Client: Which surface of sirohydrochlorin nickelochelatase from Methanomicrobium does this nanobody cover?

Consultant: A mostly helical patch, mixing acidic and hydrophobic side chains, with adjoining loop and strand residues. Structures and outcomes here are computed rather than measured, each effect resting on a model's rating of the interface.

Client: I have this target sequence: MSKTGFLLVGHGSTKPYNKQLIENTAKLIAQKEKDYIVKCAFMENSTPSIPEIIDTFRSEDIDKMLVVPLFLARGVHIDVDIPEILGIPECGHKGTFKTAKGEVPLVFASPIGDNPMLADLMISSAKNALKEYL

And this starting nanobody: DVQLQESGGGSVQAGGSLTLSCTASGLTLKYRNVGWYRQAPGKERELIATISAIDSTNYKDSVQGRFIITRDNTGDNTKSTVTLQMNRLKPEDTAVYYCNTRRPSLGTETWGQGTRVTVSS

The two are predicted to dock like this:
């Protein structure tokens, strides 16, 4: 059974923390979803970039390619830059991806956005801060 | 300074072929979105072919199946050439052809000077 390519995209930073977060998240995704082949990419300052790593999926046995941004909200990277890199329309989400076995669908996911779980995460952070620093 | 340079233009009879090339100085075209545009006399510049940073290609209907955009990447991002192979040329393809690359998040866009293609009947 063919797997799904999963490229988790972070913003990147000159500091190590964004990269560490993205890589740890990708590791957790791979543990939870055995049918995903999970790799990481970054928009700025961290390696690899989307073009640098996405070619490594072309030799994998995948039947679709997901590009998933670990971003909170829409912005120029979401609406313009990543779509342009992927060769899909501005604000677009659907394209194609060439593999060694042929073309498969490419899907660009939305950012986290208005997700109720964000409130849970913010409350958790607040509770942890009160416990640790108050 | 960043510049793009087109080459390969010229005159050809209808049915013929030409190959245009786009190279850059001051930046690399590896991992960049590159577009070919053309402008016929008295007309607006039109996008005819693109190659994305991940080598996804798109074509305007009027050139689909006749024109092929490709990228030849060489080594450590120091050289890349984007090529437009133009086949089965028609008089309607007569125009000045430009290559372009841009980084919208950085507010940058770079154009070449253009190369003339003339297709006679």
């Amino acid at each position: 059974m063919s797997k799904t390519g999963f490229l988790l995209v972070g913003h990147g930073s000159t500091k190590p923390y964004n990269k560490q977060l993205i890589e740890n998240t990708a590791k957790l995704i791979a543990q939870k979803e055995k049918d995903y082949i999970v790799k990481c990419a970054f928009m700025e300052n961290s390696t690899p970039s989307i073009p640098e790593i996405i070619d490594t999926f072309r030799s994998e046995d995948i039947d679709k390619m997901l590009v998933v941004p670990l971003f909170l909200a829409r912005g120029v990277h979401i609406d313009v830059d990543i779509p342009e890199i992927l060769g899909i329309p501005e604000c677009g989400h659907k394209g194609t991806f060439k593999t060694a076995k042929g073309e498969v669908p490419l899907v660009f996911a939305s950012p986290i956005g208005d997700n109720p779980m964000l409130a849970d995460l913010m409350i958790s952070s607040a509770k942890n801060a009160l416990k640790e620093y108050l | 300074d960043v510049q793009l340079q087109e080459s390969g233009g010229g005159s050809v009879q209808a049915g013929g072929s030409l190959t245009l090339s786009c190279t850059a100085s001051g930046l690399t075209l590896k991992y960049r979105n590159v577009g070919w545009y053309r402008q016929a006399p008295g007309k607006e510049r039109e996008l005819i072919a693109t190659i994305s940073a991940i080598d996804s290609t798109n074509y305007k209907d009027s050139v689909q199946g006749r024109f092929i955009i490709t990228r030849d990447n060489t080594g450590d991002n120091t050289k890349s050439t984007v090529t437009l192979q133009m086949n089965r040329l028609k008089p309607e393809d007569t125009a000045v052809y430009y290559c372009n690359t841009r980084r919208p998040s950085l507010g940058t866009e770079t154009w070449g000077q253009g190369t003339r293609v003339t297709v006679s009947s």

Consultant: Numbering is sequential along each chain, not an antibody scheme. Each candidate carries swaps in the binder and is compared with the reference, the best design so far.

Client: What does R102K+S105N do?

Consultant: In CDR3, Arg102 forms a salt bridge with target Glu84, and Ser105 hydrogen-bonds to target Asp81. The pair is predicted to be deleterious. Lys102 keeps the bridge, but Asn105 bonds to the target's Met43 backbone instead, and binder Pro104 leaves Glu84. Losing the Asp81 bonds may be the cost.

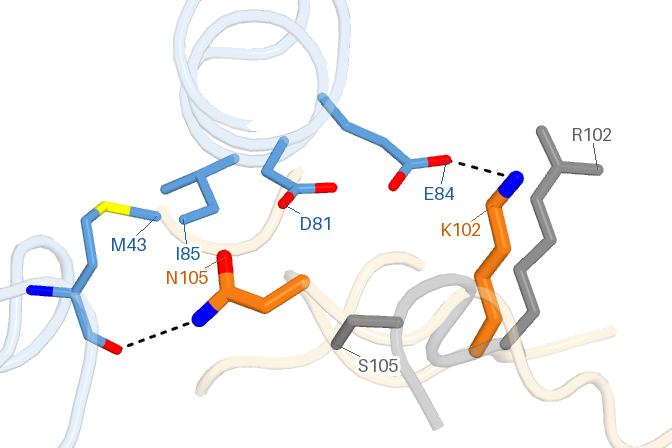
S105N and R102K near target Met43, Asp81, Glu84 and Ile85, with the old binder laid onto the new pose, old side chains gray, new ones orange and target residues blue. Dashes in these pictures mark polar contacts in a single prediction; a bond that most other predictions lack is treated as absent in the text.

Client: And Y31F+N33T+S52A+S56N?

Consultant: In CDR1, Tyr31 lies against target Pro51 and Glu52, and Asn33 bonds to Glu84. In CDR2, Ser52 bonds to the target's Ile85 backbone, while Ser56 grazes Leu86 and Gly87. This candidate comes out ahead in the prediction and becomes the reference. Phe31 keeps the ring contacts, Thr33 bonds to the Glu84 backbone, Ala52 gives up its bond, and Asn56 reaches the target's Thr96 backbone. That new anchor may help, though no swap is isolated.

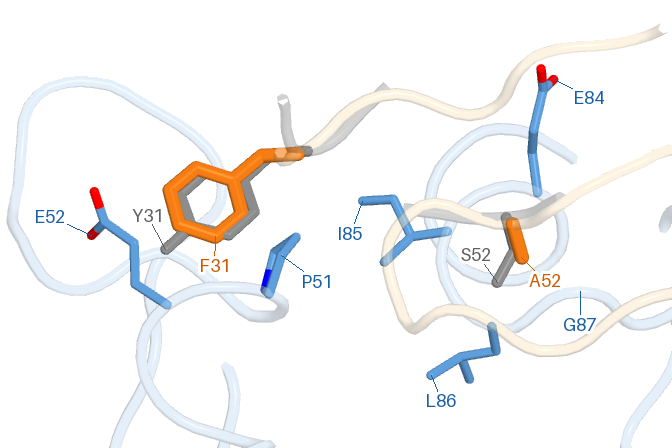
Y31F and S52A beside target Pro51, Glu52 and Glu84 through Gly87.

Client: What about T28D+R103D?

Consultant: Neither Thr28 in CDR1 nor Arg103 in CDR3 holds a steady contact. The pair is predicted to be beneficial and is carried forward. The aspartates stay off the target too, but Arg102 now bridges target Asp81 as well as Glu84, and Pro104 shifts from target Val80 and Glu84 to Asp81 and Ile85. The effect seems indirect, perhaps a resettling of CDR3.

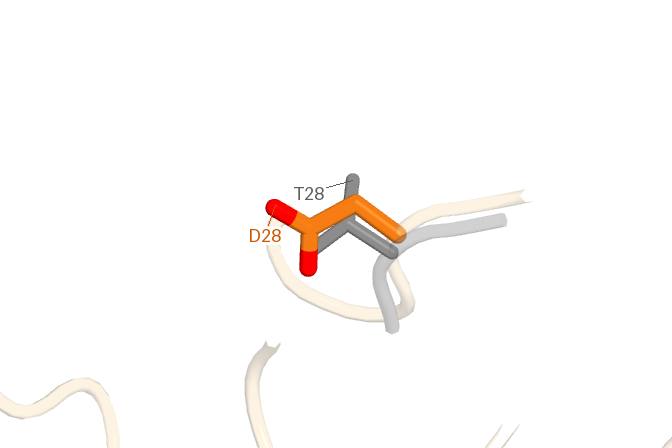
T28D, with no target residue close enough to draw.

Client: How does A53L+N56L fare?

Consultant: Ala53 nestles against target Pro51 and Ile85, sharing a backbone bond with the latter, and Asn56 bonds to target Thr96. The candidate is expected to be a much weaker binder. The model cannot place it reliably. Leucine may crowd the space at 53, and it cannot replace asparagine's side-chain hydrogen bonding.

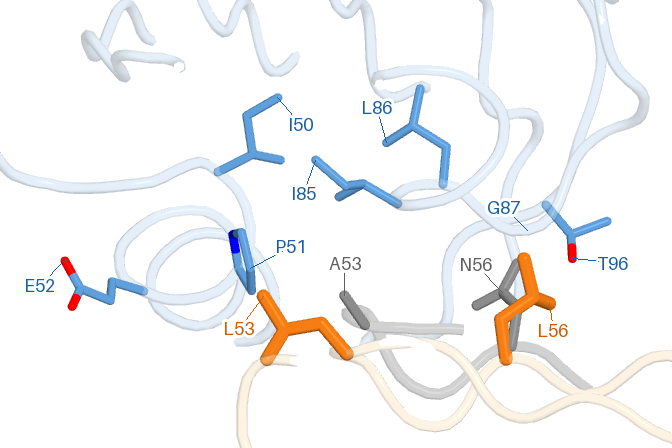
A53L and N56L laid onto the earlier pose, near target Pro51, Ile85 and Thr96.

Client: Suppose we take R102E+P104A.

Consultant: Arg102 pairs with target Asp81 and Glu84, and Pro104 rests on Asp81 and Ile85. These swaps are predicted to destabilize the complex greatly, leaving no dependable pose. Glutamate would face two like charges, while alanine offers less surface and loosens the loop.

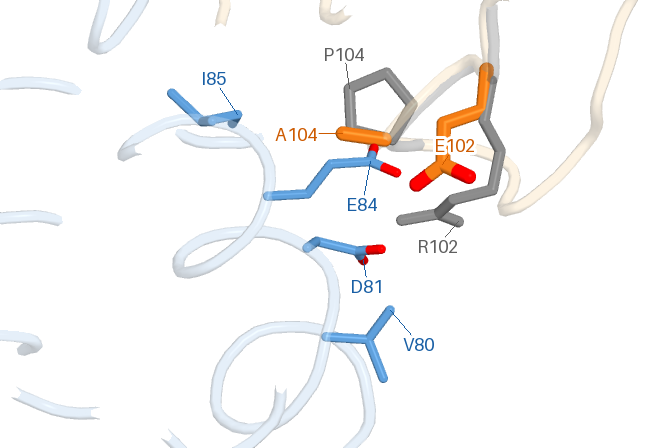
R102E and P104A laid onto the earlier pose, beside target Val80, Asp81, Glu84 and Ile85.

Client: What of F31L+I54L?

Consultant: Phe31 covers target Pro51 and Glu52. Binder Ile54 sits among the target's Ile54, Ile85 and Leu86, and its backbone bonds to target Arg58 and Ile85. The pair is far inferior by the score, and its placement is uncertain. Both sites stay hydrophobic, so shape probably matters: a flat ring is lost at 31, and the branch point moves at 54.

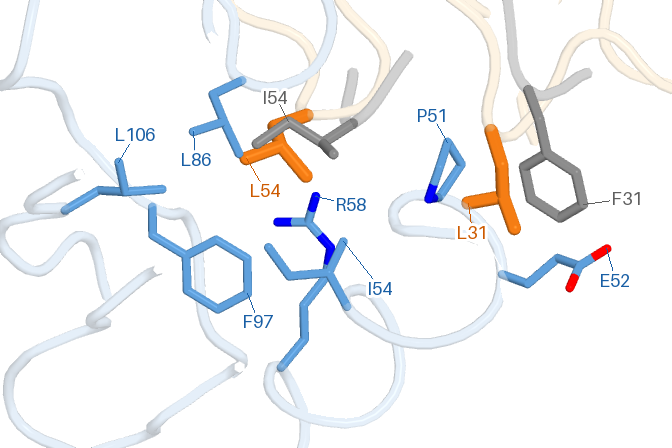
I54L and F31L near target Pro51, Glu52, Ile54, Arg58 and Leu86.

Client: And I54L+R102W?

Consultant: Binder Ile54 occupies that hydrophobic cluster, and Arg102 holds the two target acids. The candidate comes out far behind in the prediction, without a settled binding mode. Tryptophan cannot form salt bridges, though the leucine could also be responsible.

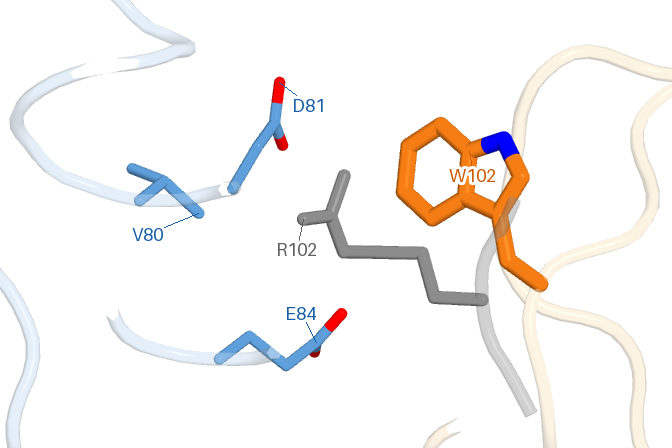
R102W laid onto the earlier pose, beside target Val80, Asp81 and Glu84.

Client: What happens with T33K+A52H?

Consultant: Thr33 leans on target Glu84 and bonds to its backbone, while Ala52 only skims Glu84 through Gly87. The pair is predicted to be deleterious. Lys33 gains a salt bridge to Glu84, and His52 bonds to that residue's backbone and meets Gly87. However, Arg102 loses both its bridges, and Pro104 leaves Asp81. The lysine may compete with the arginine, so an added charge pair need not be a net gain.

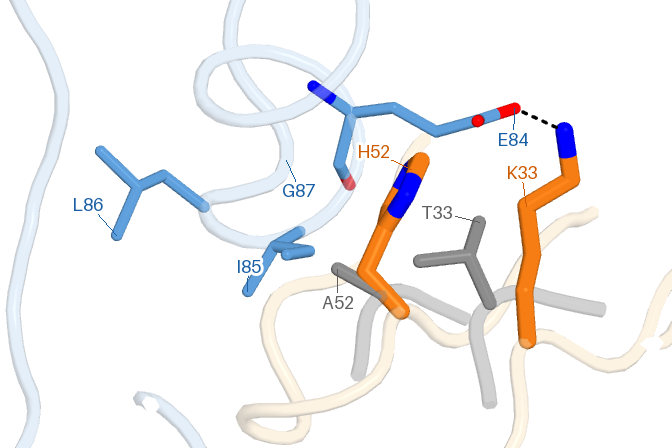
A52H and T33K beside target Glu84, Ile85, Leu86 and Gly87.

Client: How about F31S+T33I+P104F+S105N?

Consultant: On the target, Phe31 contacts Pro51 and Glu52, Thr33 holds Glu84, Pro104 touches Asp81 and Ile85, and Ser105 now rests on Glu44. A much weaker binder is expected, and no trustworthy pose emerges. Losing the ring at 31 and the hydroxyl at 33 could explain it, but four simultaneous swaps obscure the cause.

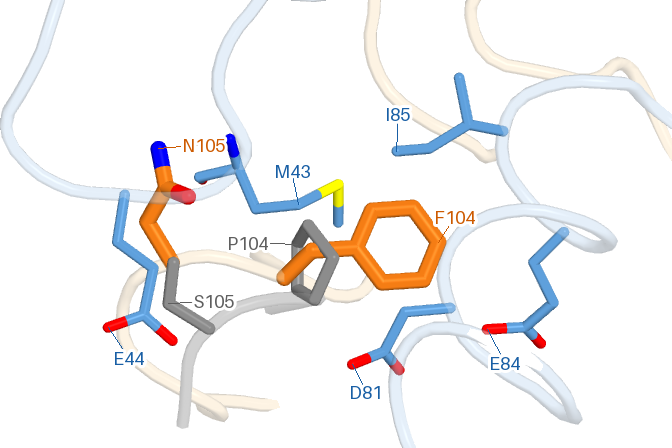
P104F and S105N near target Met43, Glu44, Asp81, Glu84 and Ile85.

Client: What does F31Y+N56R give?

Consultant: Phe31 lies on target Pro51 and Glu52, and Asn56 bonds to Thr96. By the score, this candidate is far inferior. Tyr31 keeps the same partners, while Arg56 bonds to the target's Gly87 backbone instead. Arginine may be too long to reproduce the Thr96 link, and the tyrosine hydroxyl could carry its own cost.

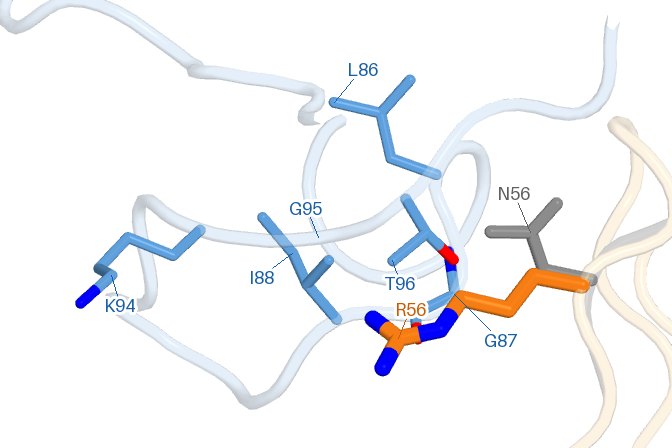
N56R near target Leu86, Gly87, Ile88 and Lys94 through Thr96.

Client: And F31Y+R32Q+A52S+L106T?

Consultant: Phe31 has its usual partners, Ala52 brushes the target around Ile85, and Arg32 and Leu106 make no lasting contact. The set is predicted to be strongly deleterious. Yet Tyr31 keeps its contacts, Ser52 bonds to the Ile85 backbone, Asn56 adds a bond to the target's Leu86 backbone, and Gln32 and Thr106 stay clear. The contacts do not explain the drop.

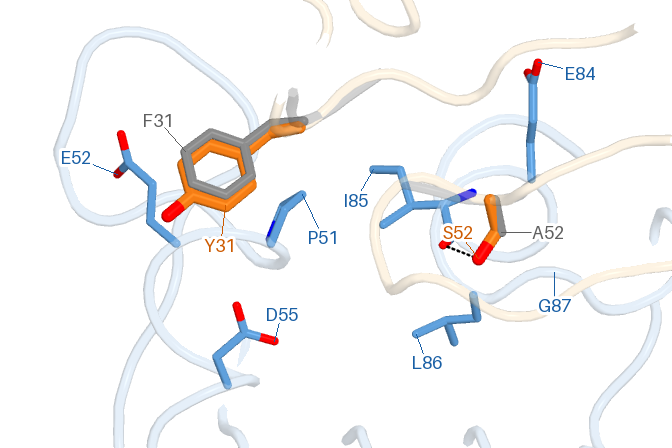
F31Y and A52S near target Pro51, Glu52, Asp55 and Glu84 through Gly87.

Client: What about P104F+E109Q?

Consultant: Pro104 touches target Asp81 and Ile85, whereas Glu109, also in CDR3, has no steady partner. The pair is predicted to stabilize the complex and becomes the reference. Phe104 keeps both contacts and adds target Met43 and His77, while Gln109 stays off the surface. Binder Ile54 gains target Pro51, and Ser105 largely releases Glu44. The ring plausibly covers surface that proline cannot reach, although removing the charge at 109 may contribute.

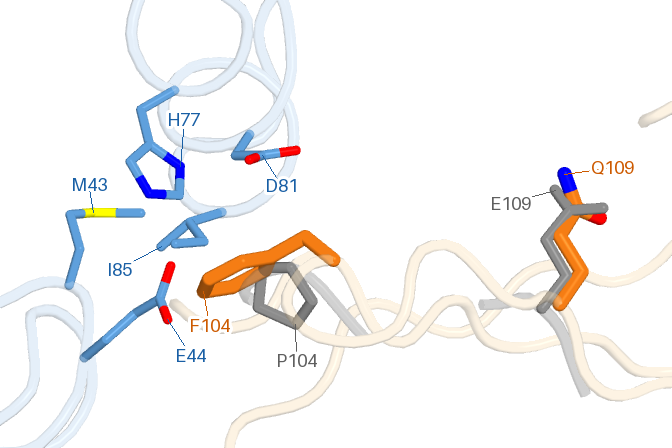
P104F and E109Q, with target Met43, Glu44, His77, Asp81 and Ile85.

Client: How does I54V+N58D+R102K+S105T compare?

Consultant: Binder Ile54 fills its cluster, Asn58 bonds to the target's Gly87 backbone, Arg102 bridges Asp81 and Glu84, and Ser105 grazes Glu44. The prediction puts this candidate far behind, with no clear docking position. Valine may underfill the cluster, aspartate lacks asparagine's hydrogen-bond donor, and lysine may span two acids less well.

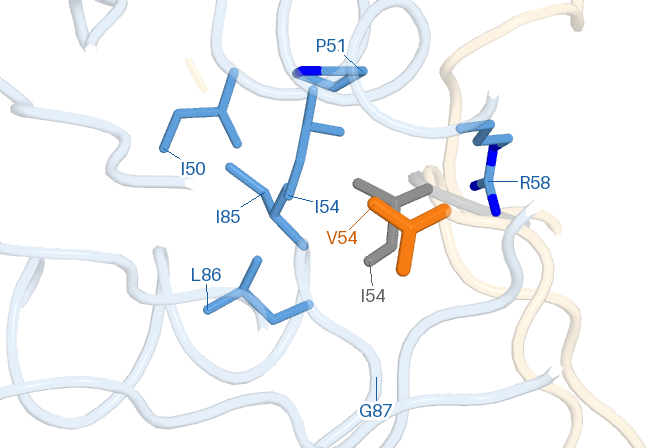
I54V among target Ile50, Pro51, Ile54, Arg58 and Ile85 through Gly87.

Client: And F31Y+A52S+F104P+Q109E?

Consultant: Phe31 meets target Pro51 and Glu52, Ala52 skims the Ile85 region, Phe104 spans Met43, His77, Asp81 and Ile85, and Gln109 is free. Restoring these starting residues is predicted to destabilize the complex sharply. Tyr31 keeps its partners and Ser52 regains its Ile85 bond, but Pro104 touches only Asp81. That shrunken contact probably hurts. Tyr31 is also suspect, since every candidate restoring it falls far behind, though never with that swap alone.

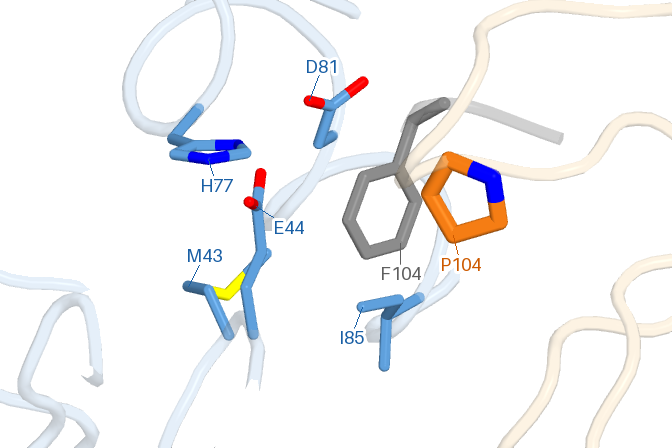
F104P beside target Met43, Glu44, His77, Asp81 and Ile85.

Client: What comes of F31W+I54Y+N56V+R102H?

Consultant: Phe31 and binder Ile54 share target Pro51, Asn56 anchors to Thr96, and Arg102 holds the acid pair. This is expected to be a far weaker binder, and the model settles on no pose. Larger rings may crowd the surface around Pro51, valine has no polar side chain, and histidine is mostly uncharged.

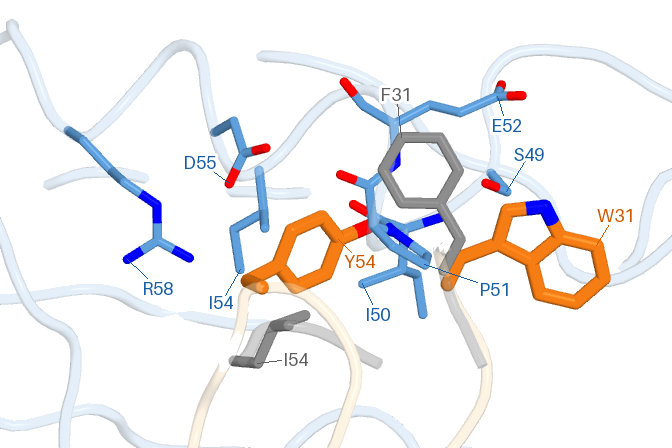
I54Y and F31W laid onto the earlier pose, near target Pro51, Glu52, Ile54, Asp55 and Arg58.

Client: What about A52V+I54F?

Consultant: Ala52 lightly touches target Glu84 through Gly87, and binder Ile54 fits against the target's Pro51, Ile54, Ile85 and Leu86. The pair is predicted to be highly deleterious, with no reliable structure for the complex. Added bulk may push CDR2 away and break its backbone bonds.

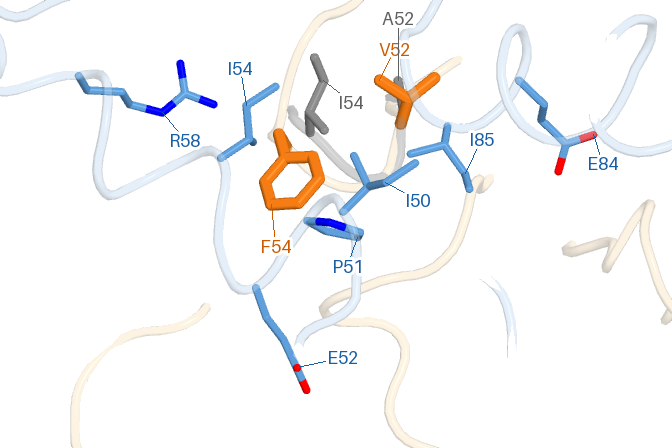
I54F and A52V laid onto the earlier pose, near target Pro51, Ile54, Arg58, Glu84 and Ile85.

Client: And I54F+N56D+F104N+S105F?

Consultant: Binder Ile54 and Phe104 both pack against target Ile85, Asn56 bonds to Thr96, and Ser105 scarcely meets Glu44. The candidate comes out far behind in the prediction and cannot be placed with confidence. It disturbs both packing sites and a polar anchor at once, and any of these could be responsible.

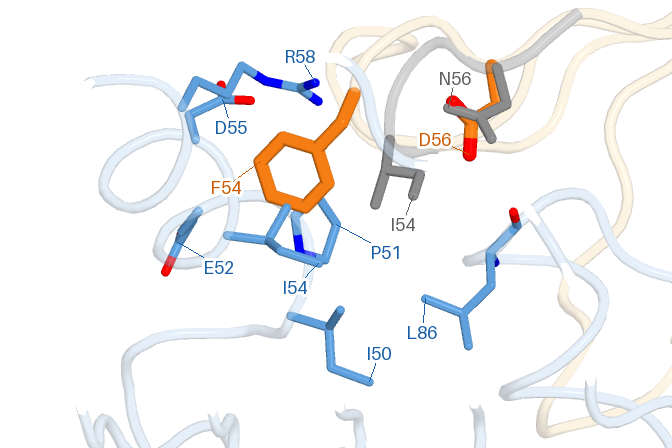
I54F and N56D laid onto the earlier pose, near target Pro51, Ile54, Arg58 and Leu86.

Client: Which design is best overall?

Consultant: The one carrying T28D+Y31F+N33T+S52A+S56N+R103D+P104F+E109Q. It is far superior to the start by the score, and its interface is confidently predicted, though real binding remains unknown.

Its sequence is: DVQLQESGGGSVQAGGSLTLSCTASGLDLKFRTVGWYRQAPGKERELIATIAAIDNTNYKDSVQGRFIITRDNTGDNTKSTVTLQMNRLKPEDTAVYYCNTRDFSLGTQTWGQGTRVTVSS

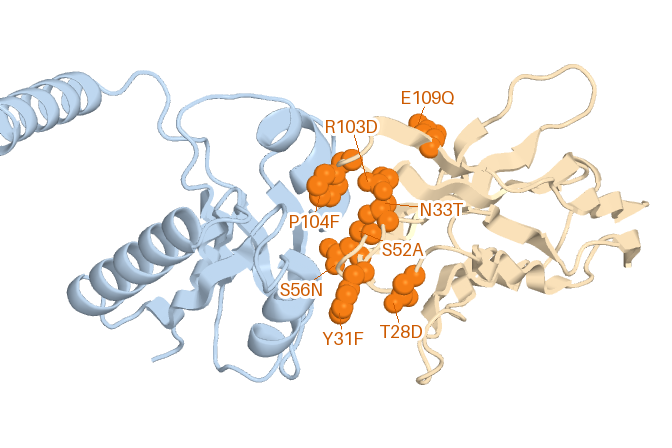
The whole final complex, with the target pale blue, the binder pale orange and side chains that differ from the start as orange spheres.

Client: So what does this target want from a binder?

Consultant: The predictions favor closely fitted hydrophobic groups around target Pro51 and Ile85: phenylalanine at binder position 31, small alanines at 52 and 53, isoleucine at 54, and phenylalanine at 104 reaching toward target Met43 and His77. They favor arginine at 102 for the target's Asp81 and Glu84, and short, neutral polar residues to bond with the target backbone, namely Thr33 to Glu84, Asn56 to Thr96 and Asn58 to Gly87.

Because the swaps come in groups, each preference is an inference. Still, every candidate replacing binder Ile54, Asn56 or Arg102 comes out behind in the prediction. The predictions also argue against extra bulk at 52 and 53, a competing positive charge at 33, and giving up phenylalanine at 31, even for tyrosine.